Substitutions in an antibody Fv directed at ribosome-binding factor A

The target was ribosome-binding factor A from Malacoplasma penetrans.

Target sequence: MKHMSNVKIERYESIIKDLISHAITTLVYDDLIKQATVHYVTLSKDKSIAKVYISCYDKTIIDKILKKINGASGFFRTILAKNLNLRKAPAIVFLNDESIDKIDEINSLLEQIKGK

Starting Fv, with the heavy and light chains each numbered sequentially: VH: QVQLVESGGGVVRPGRSLRLSCAASGFTFSDYIMNWVRQAPGKGLEWVAYINSDGSKKYYRDSVKGRFTISRDDSKNTLYLQMNSLRTEDTAVYYCARFGTVEGGGIILLAGLDVWGLGTTVTVSS VL: DIVMTQSPLSLSVTPGEPASISCRSSQSYGDSDINLVVDWYLQKPGHSPQLLIYLDSNRASGVPDRFSGSGSGTEYTLKISRVEAEDVGVYYCMQRDDGYSTFGQGTKLEIK

This is the structural model for those sequences.
Amino acid sequence: MKHMSNVKIERYESIIKDLISHAITTLVYDDLIKQATVHYVTLSKDKSIAKVYISCYDKTIIDKILKKINGASGFFRTILAKNLNLRKAPAIVFLNDESIDKIDEINSLLEQIKGK
Amino acid sequence: QVQLVESGGGVVRPGRSLRLSCAASGFTFSDYIMNWVRQAPGKGLEWVAYINSDGSKKYYRDSVKGRFTISRDDSKNTLYLQMNSLRTEDTAVYYCARFGTVEGGGIILLAGLDVWGLGTTVTVSS
Amino acid sequence: DIVMTQSPLSLSVTPGEPASISCRSSQSYGDSDINLVVDWYLQKPGHSPQLLIYLDSNRASGVPDRFSGSGSGTEYTLKISRVEAEDVGVYYCMQRDDGYSTFGQGTKLEIK
């Protein structure tokens, strides 16, 4: 029962990842946005918000990409609305996929605490 | 005016090579994705090859992979198609075509193939 | 490889009457729920192709509003609300995905 509900959310997350990735490679011609790679998507339980985690090869421009792509979130939401069988498409928030950097930052803070 | 003009077509025997050229004018060629599309006599359109604006990505239909090479020289505003090991089924009119752009939702989008040349004819026969 | 199948292959229409051309893919890209990106072209007799509709439903510059596109999943449709003599030619759908493109086989439209 709960297992089947989690499978449905994960299916939507996979579809959203594919839709956004396909849009970037096929539809978008913006010099900044076309450099983005979608790594994964998390969808809220009520399906109201999709968090889309991206990276790019040149990490010095990721903040510029995030500003631009979030400014175009309405375009991507329209793609979701056309392709998802939902009453209301989720709002989209693009985030830096910095999970490795976050882990390193946490480990550094833990080392400082240990030294005290 | 925006214009694409193909050249380099001709009659050749199977196994030979040809190089097609497409001269672009009236737009900033280096900004655009370019394609080759062909049409055999009495047949429909068939996409052949794609090259992005900086030439870093090239795609080919399976039937021409390894035989055809798309390239561009932005200093000459020219698109090329090198066709090696030509076969009778490669007989067609070859068009070069540009992917257009449009602004939508605050970003630049890739529209359809909005500019086409008049085509150049390639005939491969013994 | 995605195959795009147009229907009908030939259409004979009385001027002023509507026409409808469908284009169906052999599969969707990725998951079965992902829509294709489809553009439509007209090749008038003796001419190069011209863009009519891009991104499923957007009319290209200069295209009359009697042309409309729609679709989802694996099936896409071009409609002409009132056919005119200048609409004669062969209509092609084209699906595109990450630099690859595939045309349908074409639909010839003639005036009765």
């Amino acid at each position: 029962m709960k297992h089947m509900s989690n499978v449905k959310i994960e299916r939507y997350e996979s579809i959203i990842k594919d839709l956004i990735s396909h849009a970037i490679t096929t539809l978008v011609y913006d010099d900044l946005i076309k450099q983005a790679t979608v790594h994964y998507v998390t969808l809220s339980k009520d399906k109201s918000i999709a968090k889309v985690y991206i990276s790019c090869y040149d990490k010095t421009i990721i903040d510029k990409i995030l500003k631009k792509i979030n400014g175009a979130s309405g375009f991507f939401r329209t793609i979701l609305a056309k392709n998802l069988n939902l009453r209301k498409a989720p709002a989209i928030v693009f985030l830096n996929d910095e999970s490795i950097d976050k882990i390193d930052e946490i480990n550094s803070l833990l080392e400082q605490i240990k030294g005290k | 005016q925006v214009q694409l003009v193909e050249s380099g077509g001709g009659v050749v025997r199977p196994g030979r090579s040809l190089r097609l050229s497409c001269a672009a004018s009236g737009f900033t060629f280096s900004d655009y994705i370019m394609n080759w599309v062909r049409q055999a006599p009495g047949k429909g359109l068939e996409w052949v090859a794609y090259i992005n604006s900086d030439g870093s990505k090239k795609y080919y239909r399976d039937s021409v992979k390894g035989r055809f090479t798309i390239s561009r020289d932005d200093s000459k505003n020219t698109l090329y198609l090198q066709m090696n090991s030509l076969r009778t089924e490669d007989t067609a009119v070859y068009y070069c075509a540009r992917f257009g752009t449009v602004e939508g939702g605050g970003i630049i989008l890739l529209a359809g193939l909005d500019v086409w040349g008049l085509g150049t004819t390639v005939t491969v026969s013994s | 490889d995605i195959v795009m199948t147009q229907s009908p292959l030939s259409l004979s229409v009385t001027p002023g009457e509507p026409a409808s051309i469908s284009c169906r893919s052999s599969q969707s890209y990725g998951d079965s729920d992902i829509n294709l990106v489809v553009d439509w072209y007209l090749q008038k007799p003796g001419h190069s192709p011209q863009l009519l509709i891009y991104l499923d439903s957007n009319r290209a510059s200069g295209v009359p509003d009697r042309f409309s596109g729609s679709g989802s999943g694996t099936e896409y449709t071009l409609k002409i609300s009132r056919v005119e003599a200048e609409d004669v030619g062969v209509y092609y759908c084209m699906q595109r995905d990450d630099g690859y493109s595939t045309f349908g086989q074409g639909t010839k439209l003639e005036i009765k």

All structures and binding effects described here were predicted by computer, and none was measured in a laboratory.

Candidate 1. Heavy Y32R and I108V with light D33T gave no appreciable change in predicted affinity, so the starting design remained the incumbent. Heavy Ile108, in CDR-H3, had rested against target Tyr29 and formed main-chain hydrogen bonds with target Tyr29 and Asp30. Valine kept the Tyr29 interactions but lost the bond to Asp30. Heavy Arg32 only grazed Tyr29, as the tyrosine had, light Thr33 came just within reach of target Asn83, and light Arg96 stopped packing against target Thr26.

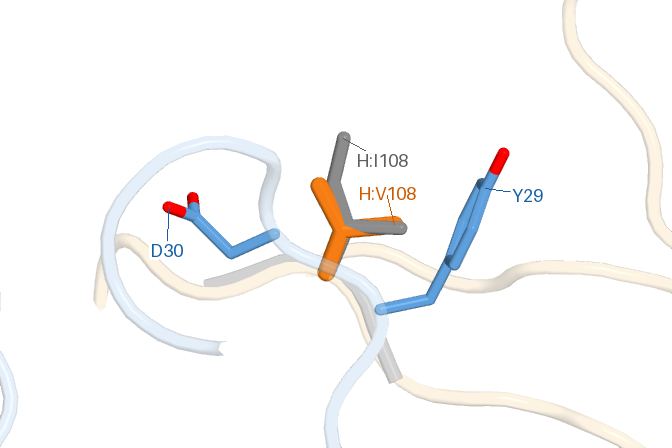
Heavy I108V beside target Tyr29 and Asp30, with the old side chain in gray, the new one in orange and target residues in blue. Dashes in these pictures mark polar contacts in a single prediction; only those that persist from model to model count as bonds in the text.

Candidate 2. With heavy I107E and light Y29F and D97S, the modelled interaction was greatly weakened, and the set was discarded. In the incumbent, heavy Ile107 lay against target Ile33, Ala72 and Phe75, while light Asp97 hydrogen-bonded to target His22, which light Tyr29 brushed. The candidate could not be placed reliably on the target. Burying a carboxylate in a nonpolar patch was a likely penalty, although its effect could not be separated from those of the light-chain substitutions.

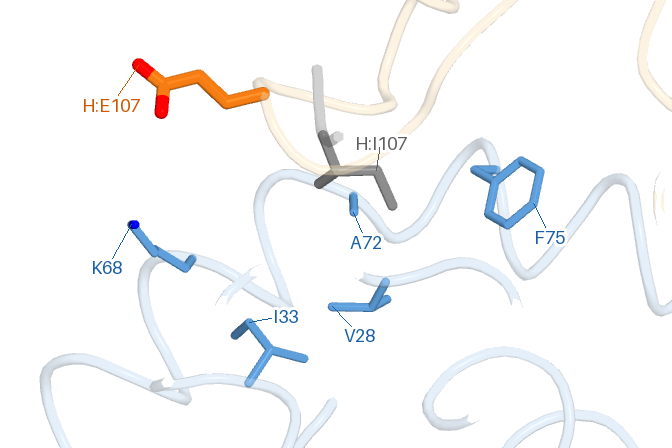
Heavy I107E with target Val28, Ile33, Lys68, Ala72 and Phe75.

Candidate 3. Heavy I108N was expected to show binding on par with the incumbent, which was retained. Like valine, asparagine preserved the packing and main-chain bond with target Tyr29 while giving up the bond to target Asp30. That a polar side chain served about as well as an aliphatic one suggested that this position worked mainly through its backbone.

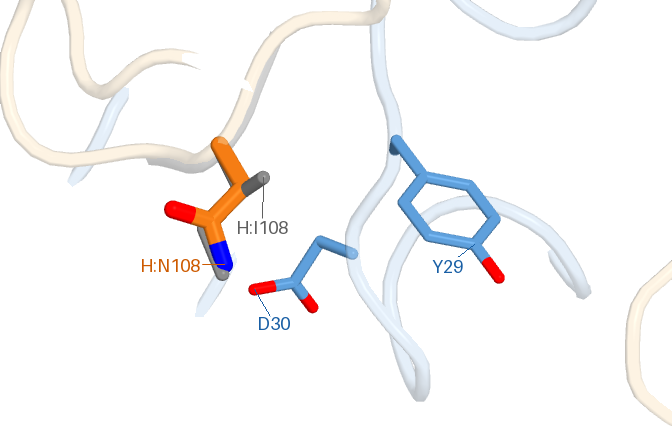
Heavy I108N beside target Tyr29 and Asp30.

Candidate 4. Heavy L110P was predicted to bind far less tightly than the incumbent and was rejected. The CDR-H3 leucine had packed against target Tyr29 and shared a main-chain hydrogen bond with target Leu27. Proline has no amide hydrogen and restricts backbone geometry, so it probably disrupted this pairing, though no dependable model of the complex emerged to show it.

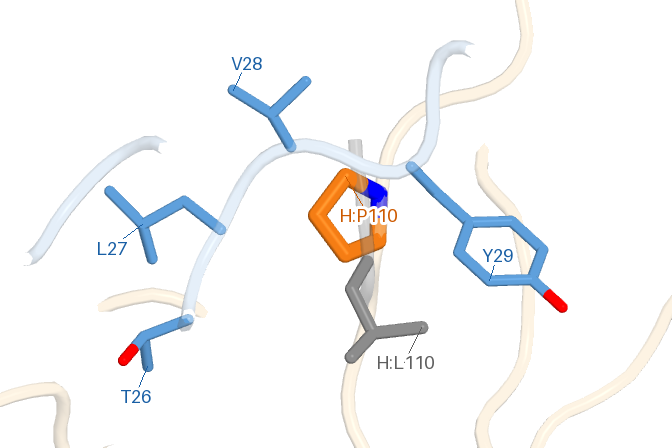
Heavy L110P, laid onto the earlier design's pose, with target Thr26, Leu27, Val28 and Tyr29.

Candidate 5. Light D31E left the computed affinity essentially unchanged and was not adopted. The CDR-L1 aspartate had made only glancing contact with target Arg11, and the longer glutamate found no steady partner. There was apparently little to lose at this position in the starting design.

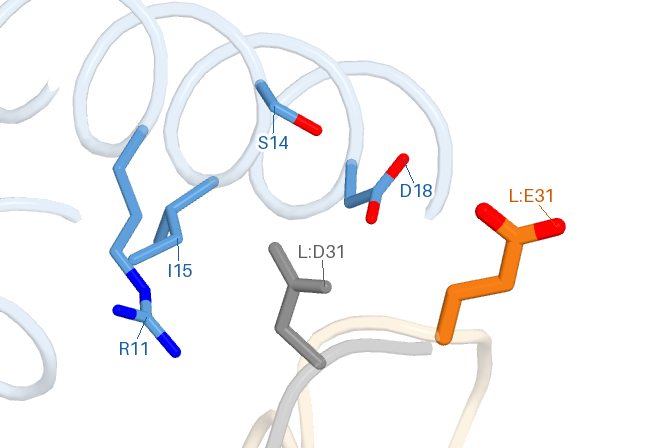
Light D31E with target Arg11, Ser14, Ile15 and Asp18.

Candidate 6. In the variant carrying heavy D31T, G104Q and L109F, the predicted interaction was much weaker, and the incumbent stood. Heavy Asp31 had bonded to target Tyr29 through its backbone, heavy Gly104 had skimmed target Phe75, and heavy Leu109 had nestled against target Val28 and Phe75. The new binding geometry was uncertain. Phenylalanine may have crowded the leucine's site, or the loop may have needed glycine's flexibility, but neither substitution was tested alone.

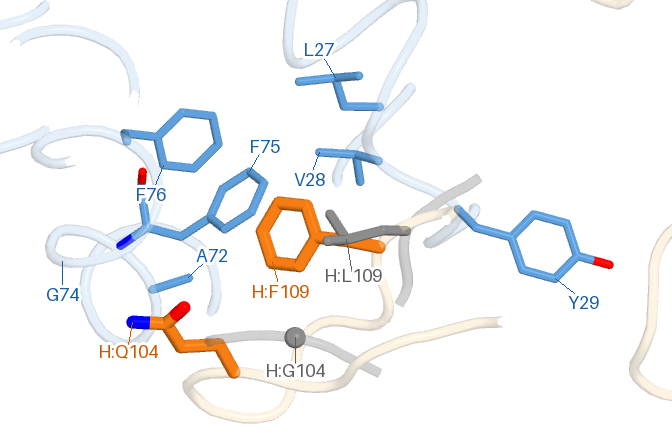
Heavy L109F and G104Q with target Leu27, Val28, Tyr29, Ala72, Gly74, Phe75 and Phe76.

Candidate 7. Light D31N was expected to show binding comparable to the incumbent's and was not carried forward. The marginal contact with target Arg11 disappeared, as did the packing of light Arg96 against target Thr26. Since a neutral amide fared about as well as either acid, charge at this position seemed unimportant at this stage.

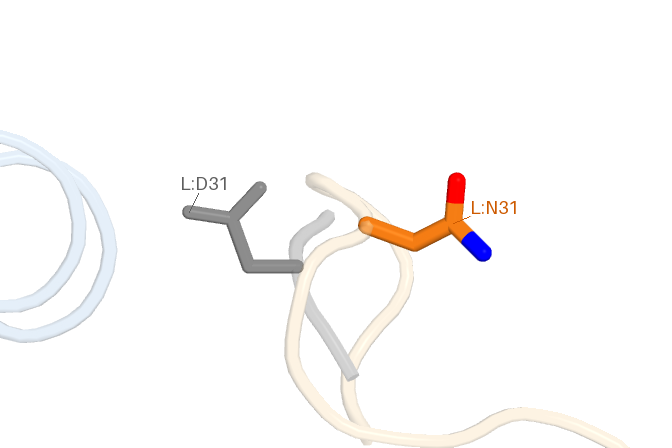
Light D31N, with the old binder laid onto the new pose and no target residue close enough to be drawn.

Candidate 8. Heavy L110F was predicted to bind more tightly than the incumbent and replaced it. Leucine had packed against target Tyr29 alone, whereas phenylalanine spread across target Thr26, Leu27, Val28 and Tyr29 and kept the main-chain bond to Leu27. This broader coverage plausibly explained the gain, although other contacts also shifted. Heavy Ser53 gained a hydrogen bond to target Asp31, which also came near the like-charged heavy Asp54, and heavy Phe99 took over from heavy Asp31 in making a backbone bond to target Tyr29. Light Asn35 lost a hydrogen bond to target Asn83, and light Arg96 its packing against target Thr26.

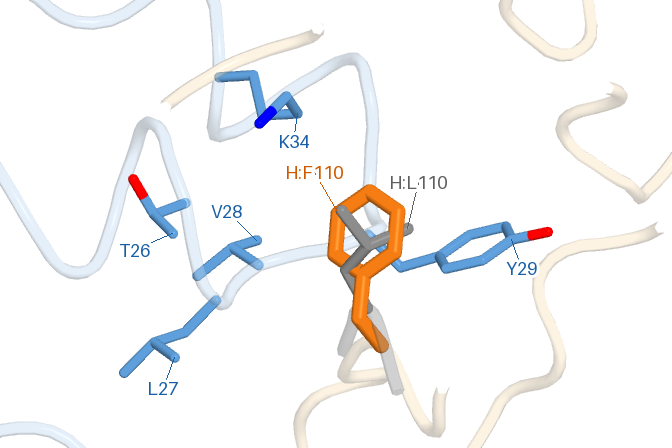
Heavy L110F with target Thr26, Leu27, Val28, Tyr29 and Lys34.

Candidate 9. Heavy F99L produced a large loss in predicted affinity and was dropped. Phe99, at the base of CDR-H3, had both leaned on target Tyr29 and made a backbone hydrogen bond to it, while leucine held no lasting contact with the target. Heavy Ile33 also lost its hold on Tyr29, and heavy Ser53 its bond to target Asp31. The aromatic ring therefore appeared to support the whole site around Tyr29. New packing of heavy Leu109 against target Val28, and of light Leu55 against target Leu27, did not compensate.

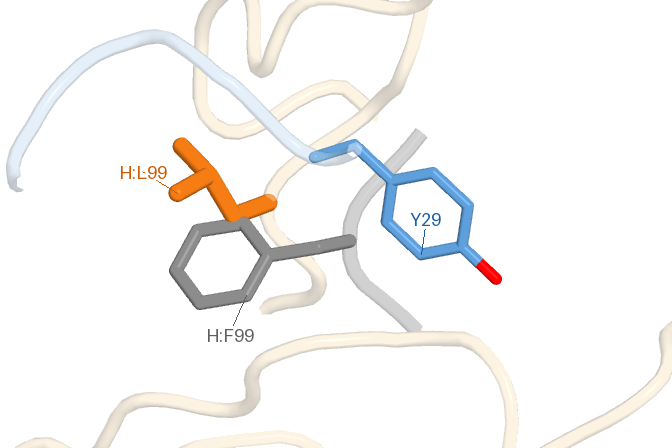
Heavy F99L beside target Tyr29.

Candidate 10. In the heavy D31F variant, the modelled interaction was preserved, and the incumbent stayed. Aspartate and phenylalanine alike only skirted target Tyr29. Indifference to so large a chemical change suggested that this CDR-H1 side chain lay mostly outside the interface.

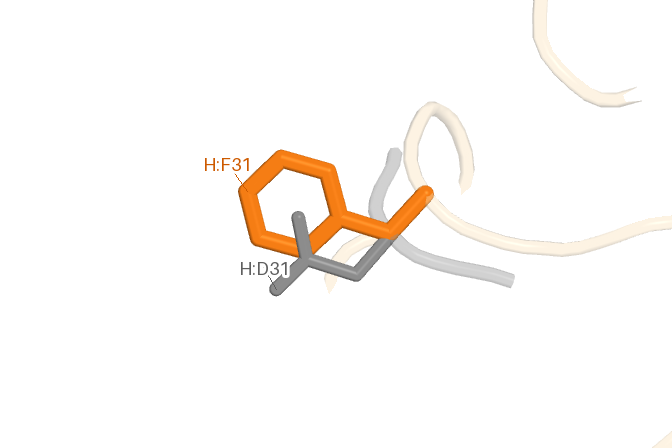
Heavy D31F, with no target residue near enough to be drawn.

Candidate 11. Heavy G105F was expected to show stronger binding than the incumbent and took its place. The CDR-H3 glycine had scarcely reached target Ala72 and Phe75, whereas phenylalanine settled against target Gly74 and Phe75. A glycine in a helix leaves an open surface, and the new ring probably benefited from covering it beside an aromatic neighbor. Heavy Ile107 also gained contact with target Lys68, and heavy Leu109 with target Val28.

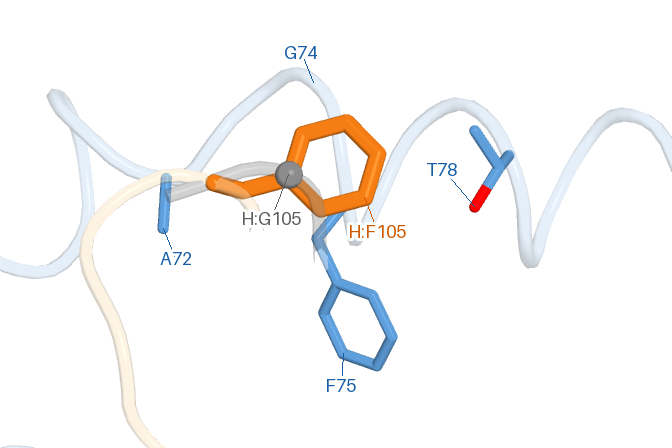
Heavy G105F with target Ala72, Gly74, Phe75 and Thr78.

Candidate 12. The variant combining heavy I33Y and F110L with light S32I was predicted to bind more tightly and became the incumbent. Heavy Tyr33 packed against target Tyr29 without the backbone bond that isoleucine had made. Heavy Leu110 resumed its narrower contact with Tyr29, still bonded to target Leu27, and the heavy-chain shifts seen in candidate 8 were reversed, including the approach of heavy Asp54 to target Asp31. Light Ile32 gave up serine's packing and hydrogen bond with target Asp18 but stayed against target Ile15, a suitable nonpolar partner, while light Leu36 gained packing against target His22 and Ala23. Because phenylalanine had earlier outperformed leucine at heavy 110, the gain probably came from one or both of the other substitutions.

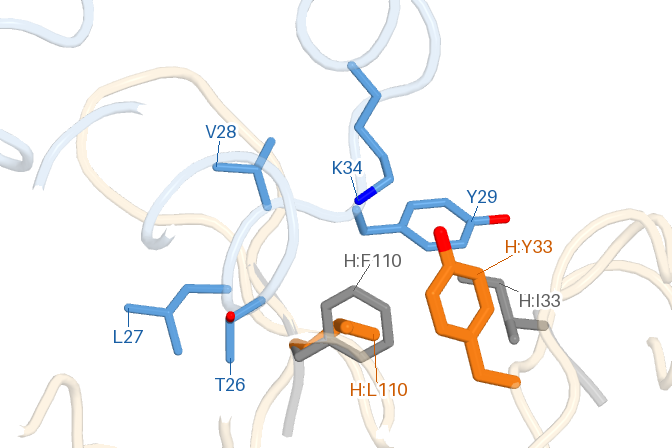
Heavy F110L and I33Y with target Thr26, Leu27, Val28, Tyr29 and Lys34.

Candidate 13. Heavy L109I with light R96L and D98V brought a large loss in computed affinity, and none was kept. Heavy Ile109 retained target Phe75 but exchanged target Val28 for Leu27, while heavy Ile107 traded target Ile33 for Val28. Light Leu96 packed against target Thr26, which arginine had only grazed. Light Val98 kept the backbone bond to Thr26 and touched target His22, but lacked aspartate's hydrogen bond to target Thr25. That missing bond, or beta-branching in CDR-H3, could have outweighed the added packing.

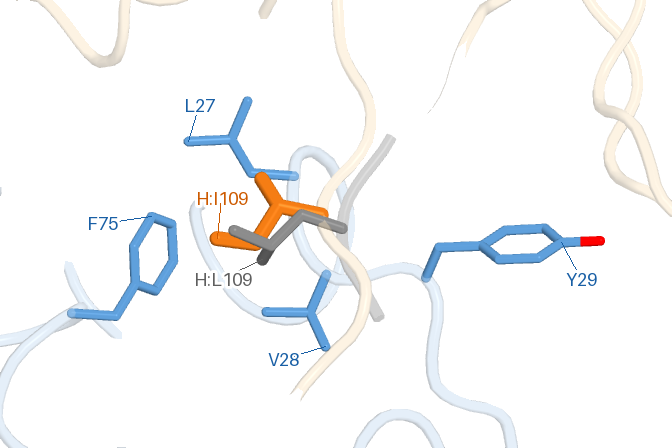
Heavy L109I with target Leu27, Val28, Tyr29 and Phe75.

Candidate 14. With heavy I108Y and light L55M and D97Q, the predicted interaction was sharply weakened, and the incumbent was retained. Heavy Tyr108 reproduced isoleucine's contacts with target Tyr29, and light Met55 met target Leu27 more fully than leucine had. Light Gln97, however, lay against target His22 without aspartate's hydrogen bond, and light Leu36 lost its packing against target His22, Ala23 and Thr26. Despite some new contacts elsewhere, this disturbance around His22 was a plausible cause, though no substitution was isolated.

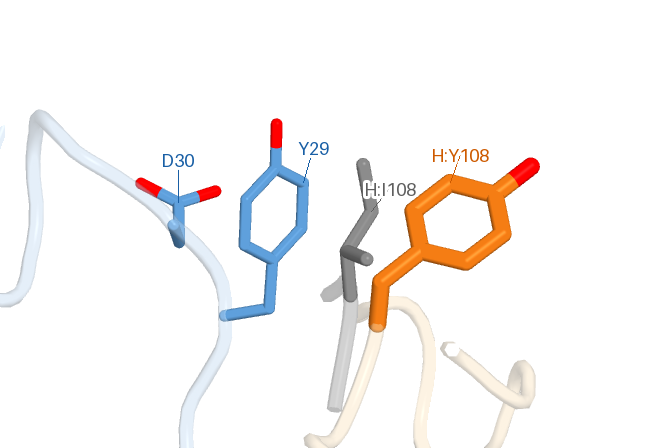
Heavy I108Y beside target Tyr29 and Asp30.

Candidate 12 was the best design overall, with a confidently modelled interface and far better predicted binding than the start. It differed from the start by heavy I33Y, heavy G105F and light S32I.

Final sequence: VH: QVQLVESGGGVVRPGRSLRLSCAASGFTFSDYYMNWVRQAPGKGLEWVAYINSDGSKKYYRDSVKGRFTISRDDSKNTLYLQMNSLRTEDTAVYYCARFGTVEGFGIILLAGLDVWGLGTTVTVSS VL: DIVMTQSPLSLSVTPGEPASISCRSSQSYGDIDINLVVDWYLQKPGHSPQLLIYLDSNRASGVPDRFSGSGSGTEYTLKISRVEAEDVGVYYCMQRDDGYSTFGQGTKLEIK

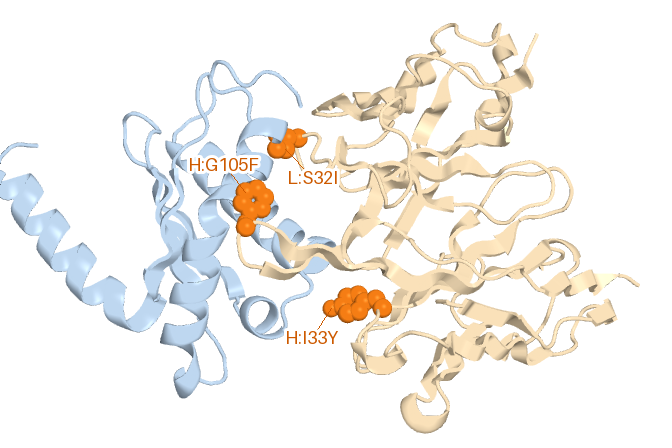
The whole final complex, with the target in pale blue, the binder in pale orange and the side chains that differ from the start as orange spheres.

The predictions favored a binder that paired the backbone of heavy 108 and 110 with target Tyr29 and Leu27 and surrounded Tyr29 with side chains. Heavy 108 accepted isoleucine, valine or asparagine, heavy 110 suited leucine or phenylalanine, and heavy 99 strongly preferred phenylalanine to leucine. The patch around target Phe75 rewarded an aromatic ring at heavy 105, alongside aliphatic heavy Ile107 and Leu109. Heavy Tyr33 and light Ile32 were favored as part of a combination.

In the best model, light Asp97 and Asp98 hydrogen-bonded to target His22 and Thr25, and nonpolar CDR-L1 residues covered the same helix. Light Asp56 and Asp31 formed salt bridges with target Lys82 and Arg11, respectively, although Asp31 had been replaceable earlier. The clearest things to avoid were proline at heavy 110 and leucine at heavy 99. Combined substitutions argued, less firmly, against a negative charge at heavy 107, a reshaped side chain at heavy 109 and removal of the aspartates at light 97 and 98.